Client: The target is a PadR N-terminal domain-containing transcription regulator from Planctomycetota: MNLQNWETQLRKGLLEIVILNFLRKGRSHGYEMVRVLKGIEGLEMREGNIYPILSRLQSDGLVSSTTESSQDGPPRKYFELTAKGNSALAEMNAHWDKIVLSIERVRGK

The starting binder is a nanobody, numbered sequentially along its chain: EVQLVESGGGLVQAGESLRLSCAASGSIAGADMLGWYRQPPGKQREGVAAIWLGDMLAYAESVKGRFAISKANAKNTVYLQMNSLRPEDTAVYYCKVERGKDKYWGQGTQVTVSS

Co-folded model of the target and the binder:
């Protein structure tokens, strides 16, 4: 078994819940979101996987975006959870907690 | 040090299209922001379009749906496709590249849209 491939598959399943939990704290500029999430060890998050996931979440109605411009700055796109997104995230977090407990039970911890 | 040279400006009539190019003397891959700004006559310079982290696009409301920013990393070039031009789009257009704390501006290219 290639450990790096296993880690990659594991992370693919987690990115949506990570992004949605990040937005639970408040709306965020996409640039800042990517910089913060890239700094989290073990997740290997990059703009190449974060941005497509945000686009899909927006298509699903879980996230919305607005664009704001300053007089002397470039335009910036902000993302935030919708009401549907908040509800979905609560269910996802509950499922995640159950998965974590199930895995620990098997490991004997 | 990166130098930026804009081209593609000119005189066009309302409703027509122009494509601006911004050639960089060095790599634009990995830039934090690639952007286009404009300075209308007698007004302050304003942001028009941006690519954040190579992939995330944002547009000023006044140009959304009419302008499209893009890039070709292999050519170290940033583009601005301007469709359905209006007289109020008349301005000197500048490109900008941000990488960390470094900010690079082009010299500007004039776009004039007659009614």

Where do they meet?

Consultant: All structures and binding effects here come from computation, not experiment. The site spans the target's helical Y31, V34 and Y51, the loop carrying G73, P74 and P75, and the strand beyond it. The binder's CDR2 supplies most contacts, through A50, W52, L53, M56 and A58. Its CDR1 residues D32 and M33 meet target Y31 and P74 respectively, while framework Y37 rests against the loop.

Client: I'll name changes by binder position, each against the baseline, the best design so far. True or false: L57T binds less tightly than the starting design.

Consultant: False; it is predicted to bind more tightly and becomes the baseline. Leucine and threonine both only graze target K77. Elsewhere, binder D32 gains a hydrogen bond to target Y31, while binder L53 loses touch with V34. The benefit may be indirect, perhaps from a smaller, polar residue suiting this peripheral spot.

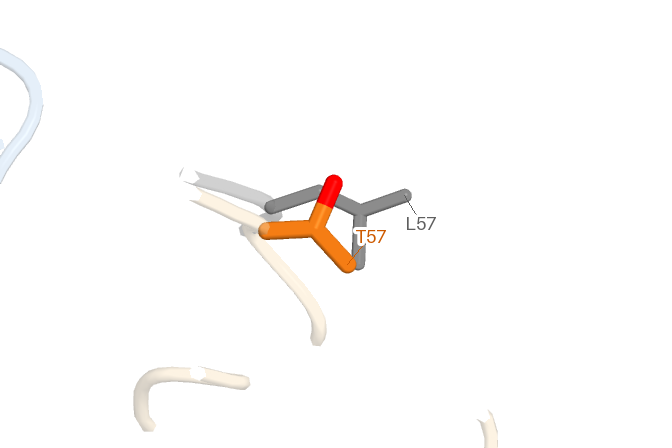
L57T, with the old side chain gray and the new one orange; target residues, blue in the close-ups, are too distant to appear here. Here and below, any dashes link polar atoms that lie close in one sampled model; only those that persist from model to model count as bonds in the text.

Client: If the baseline acquires A50I+L53V+G54S, which way does binding move?

Consultant: Far downward, most likely, and no reliable pose emerges. In the baseline, A50 sits against target P75, L53 meets Y31 and E47 and makes a backbone hydrogen bond to Y51, and G54 skims E47 and Y51. Crowding or lost packing could be responsible, but this round cannot single out one change.

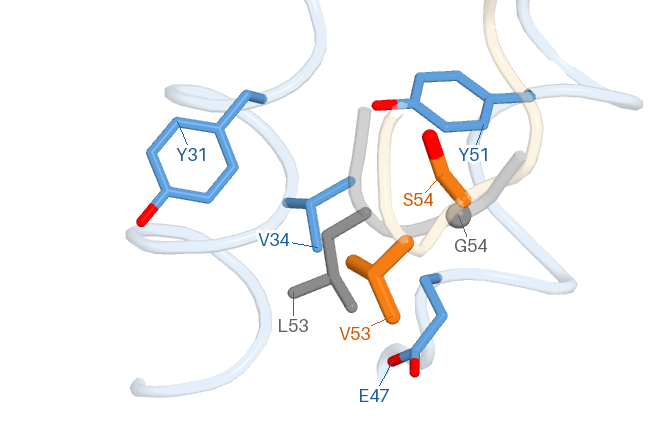
L53V+G54S, with the variant overlaid on the earlier design's pose, beside target Y31, V34, E47 and Y51.

Client: Could W52V strengthen binding?

Consultant: No, it likely weakens it greatly. The tryptophan lies against target H29, Y31, P74 and R76 and hydrogen-bonds to the backbone of P75. The variant has no dependable pose, presumably because valine offers neither the broad ring nor a side-chain hydrogen-bond donor.

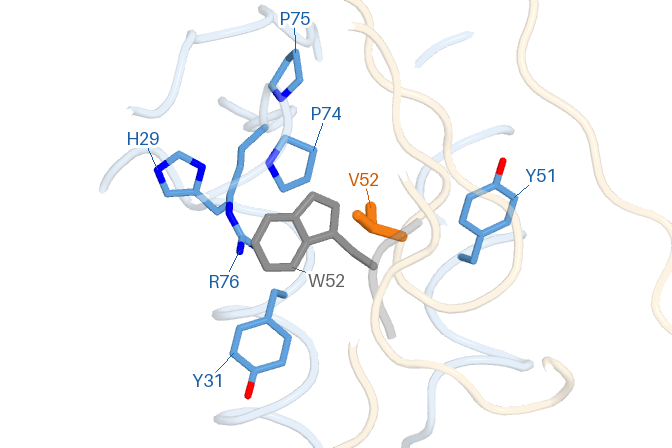
W52V among target H29, Y31, Y51, P74, P75 and R76.

Client: Where does M56E stand relative to the baseline?

Consultant: Behind it in predicted binding. Methionine contacts target G30, Y51, K77 and F79, whereas the glutamate variant cannot be placed with confidence. Trading that hydrophobic packing for a charge next to binder D55, itself acidic, may be costly.

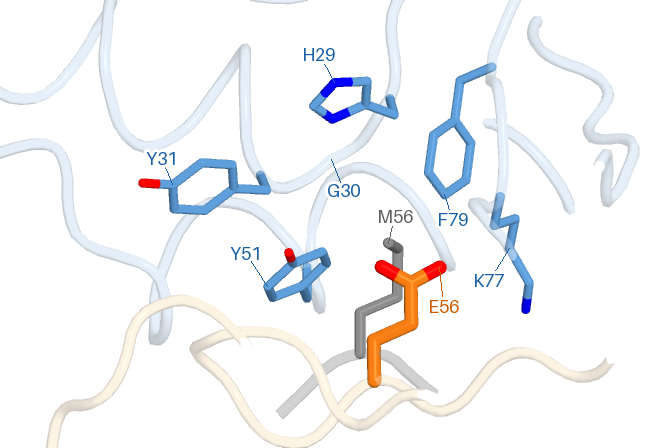
M56E near target G30, Y51, K77 and F79.

Client: Up, down or flat: binding after T57S?

Consultant: About flat, as modelled, so threonine stays. Serine brushes target K77 just as lightly, suggesting that threonine's extra methyl group contributes little.

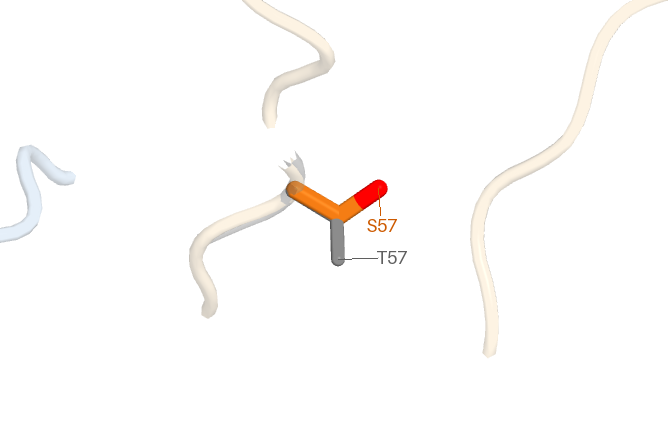
T57S, with no target residue near enough to draw.

Client: Does D55R+M56E+A58V gain or lose affinity?

Consultant: It gains predicted affinity, and all three changes enter the baseline. Where D55 hardly reached target Y51, R55 lies along E47, G48 and Y51. E56 gives up methionine's wider contacts but touches and hydrogen-bonds to Y51. V58 adds K77 to alanine's contacts with P75 and R76. Binder L53 also picks up V34 and Y51, although D32 loses its hydrogen bond and W52 its contact with H29.

M56E was unfavorable alone, so context matters. Arginine may complement target E47 and offset the neighboring glutamate, but the credit belongs to the combination.

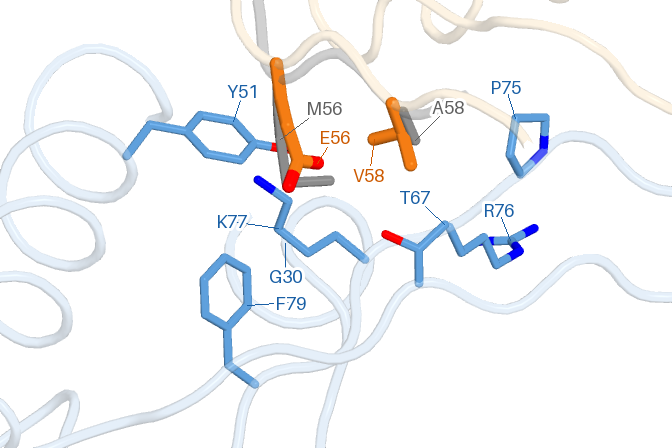
M56E+A58V, with target residues including Y51, P75, R76 and K77.

Client: True or false: V58I binds less tightly than the baseline.

Consultant: True, it is predicted to bind far less tightly, so valine stays. Both residues touch target P75, R76 and K77, so the contacts don't explain the drop. The space may be too snug for another carbon.

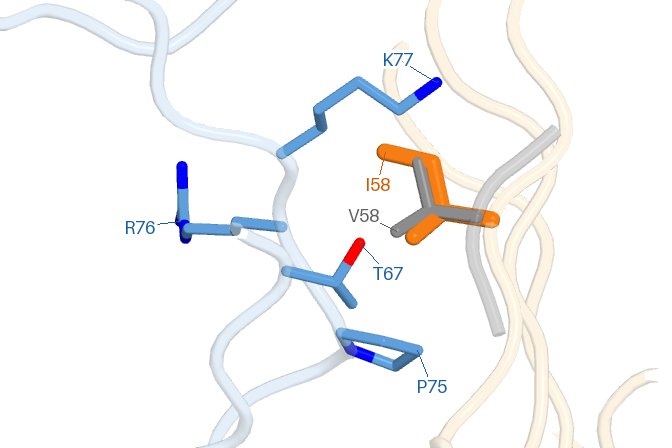
V58I beside target T67, P75, R76 and K77.

Client: Suppose the baseline acquires Y59E. Which way does binding go?

Consultant: Upward, most likely, and E59 is carried forward. Tyrosine and glutamate alike make only glancing contact with target T67 and P75. A negative charge might suit the nearby basic R76 and K77, but no salt bridge appears, so the cause is uncertain.

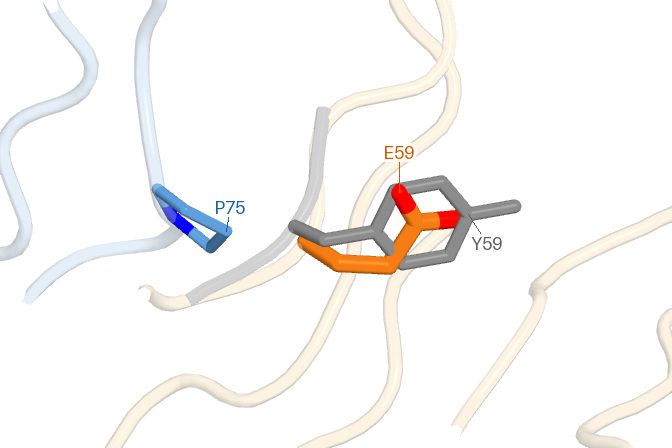
Y59E near target P75.

Client: Could W52Y+L53F+V58D improve binding?

Consultant: No, a large loss is expected, with no trustworthy pose. The round alters tryptophan's fit against target Y31 and P74 to R76, enlarges the leucine lying among Y31, V34, E47 and Y51, and puts a charge where valine now meets T67 and P75 to K77. Any of these could contribute.

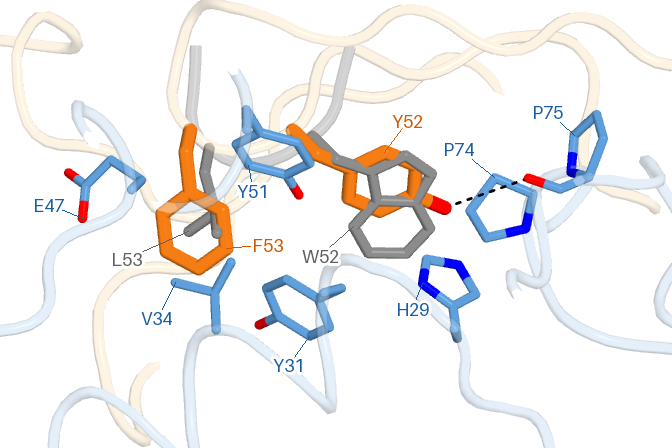
W52Y+L53F, with target residues including Y31, V34, Y51, P74 and P75.

Client: Where does L53V alone stand against the baseline?

Consultant: Far behind, by prediction. Leucine reaches target Y31, V34, E47 and Y51; valine keeps only the Y31 packing, with a backbone hydrogen bond to Y51. Binder R55 also loses its contacts with E47 and Y51. The shorter side chain seems to underfill this patch and unsettle its neighbor.

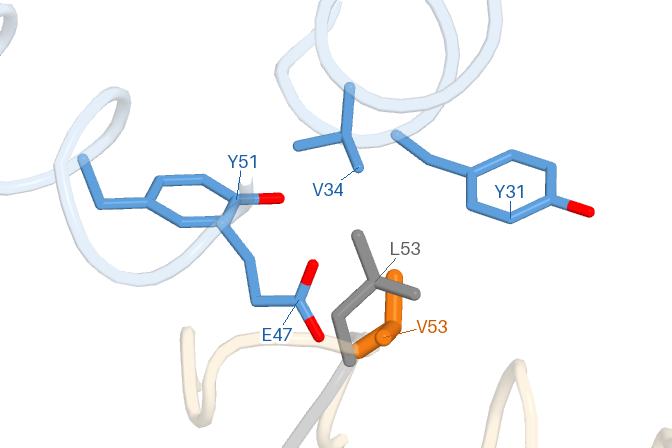
L53V facing target Y31, V34, E47 and Y51.

Client: Up, down or flat after A50F?

Consultant: Sharply down in the prediction, with no convincing pose. Alanine's methyl group rests directly on target P75, and a phenyl ring probably takes up room the target's loop needs.

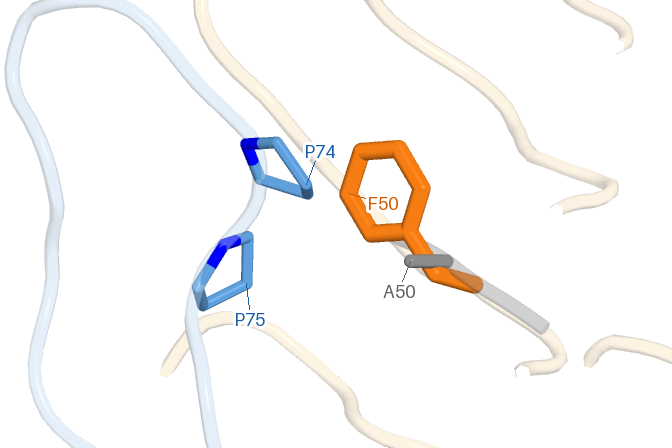
A50F next to target P74 and P75.

Client: Explain whether V58F gains or loses affinity.

Consultant: It loses a great deal of predicted affinity. Valine nestles against target T67, P75, R76 and K77, while the phenylalanine variant has no reliable placement. Together with isoleucine's result, this suggests a tight size limit.

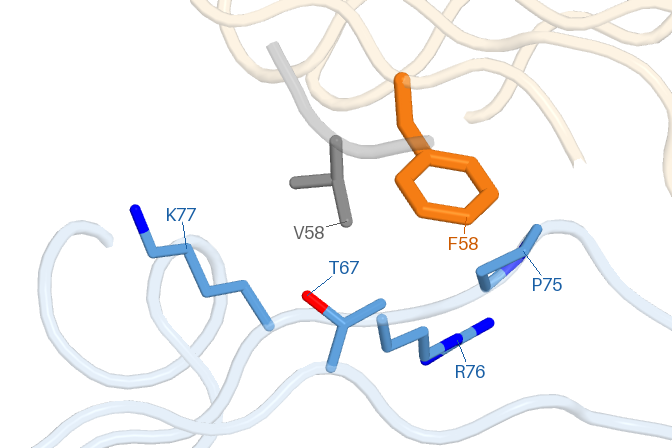
V58F alongside target T67, P75, R76 and K77.

Client: True or false: A50P weakens binding relative to the baseline.

Consultant: True, and the predicted loss is large. No credible pose remains to compare with alanine's contact on target P75. Proline is much smaller than phenylalanine, but it lacks a backbone NH and may distort the strand leading to binder W52.

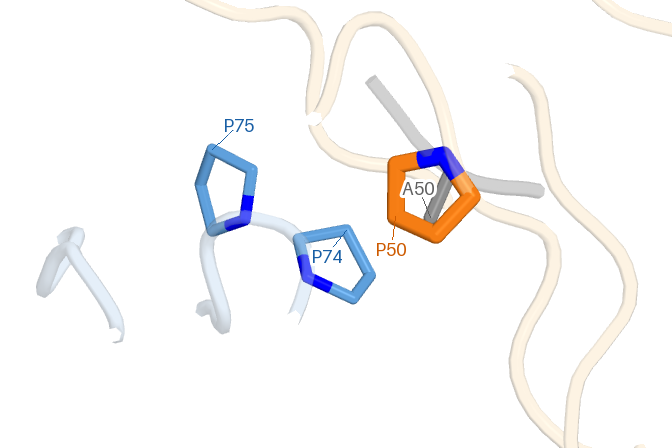
A50P beside target P74 and P75.

Client: If the baseline takes on R55K, where does binding move?

Consultant: Probably nowhere, so arginine is retained. Lysine still lies against target E47 and Y51, missing only G48. Either long, positively charged side chain seems adequate beside the acidic E47.

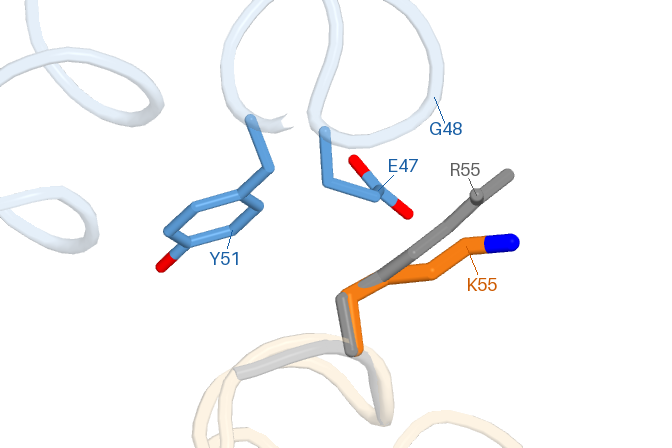
R55K with target E47, G48 and Y51.

Client: Could L53F by itself tighten binding?

Consultant: No, it likely weakens it considerably. Phenylalanine touches the same target residues as leucine: Y31, V34, E47 and Y51. However, binder D32 comes away from Y31, and framework Q44 loses a hydrogen bond the baseline makes to target Q71. The bulkier ring may shift the whole binder.

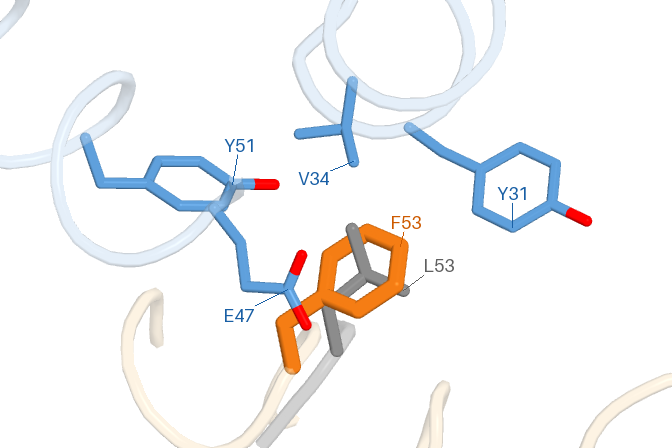
L53F among target Y31, V34, E47 and Y51.

Client: How does V58S compare with the baseline?

Consultant: It falls well behind in modelled binding. Serine touches target P75 and hydrogen-bonds to its backbone, and binder T57 gains a backbone hydrogen bond to K77. But valine's packing against T67, R76 and K77 disappears, as does binder A50's contact with P75. The new hydrogen bonds apparently cannot replace that nonpolar fit.

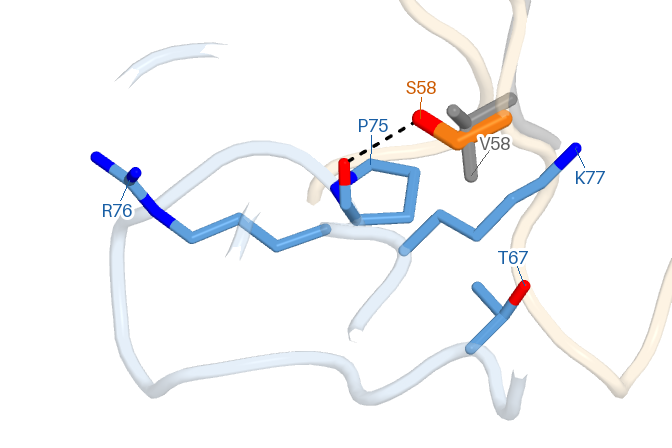
V58S near target T67, P75, R76 and K77.

Client: Up, down or flat with V58Q?

Consultant: Steeply down, as computed, and the pose becomes uncertain. Glutamine is both longer and more polar than valine, probably a poor match for the space against target T67 and P75 to K77.

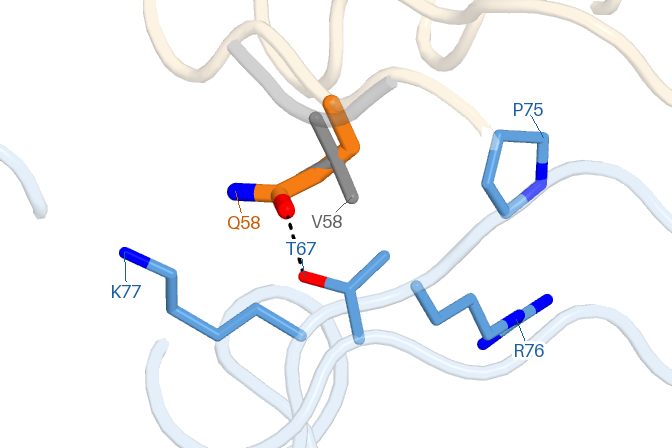
V58Q beside target T67, P75, R76 and K77.

Client: Which design comes out best overall?

Consultant: The one carrying D55R+M56E+L57T+A58V+Y59E. It is predicted to bind far better than the start, with moderate confidence in its interface. Its sequence is: EVQLVESGGGLVQAGESLRLSCAASGSIAGADMLGWYRQPPGKQREGVAAIWLGRETVEAESVKGRFAISKANAKNTVYLQMNSLRPEDTAVYYCKVERGKDKYWGQGTQVTVSS

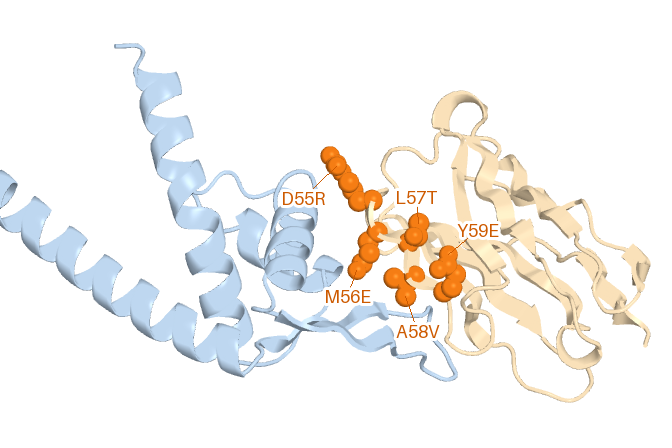
The final complex, with the target pale blue, the binder pale orange and side chains that differ from the start as orange spheres.

Client: So what does this target want from a binder?

Consultant: The predictions favor a closely fitted CDR2. Against the target's P74 to K77 stretch, they favor a small alanine at binder position 50, tryptophan at 52 for its broad ring and hydrogen bond to the P75 backbone, and a compact, nonpolar valine at 58. Against target Y31, V34, E47 and Y51, they favor leucine at 53, with arginine or lysine next to E47 at 55. Glutamate at 56, which touches Y51 in the final model without its earlier hydrogen bond, is supported only alongside the changes at 55 and 58.

At the edge, threonine or serine suits 57 and glutamate suits 59, for less clear reasons. Binder D32, M33, Y37 and Q44 supply surrounding contacts, but their importance is untested.

The predictions argue against bulk or proline at 50, shrinking 52, valine or phenylalanine at 53, and anything larger or more polar than valine at 58. In this core they favor matching size and shape over simply adding hydrophobic surface or hydrogen bonds.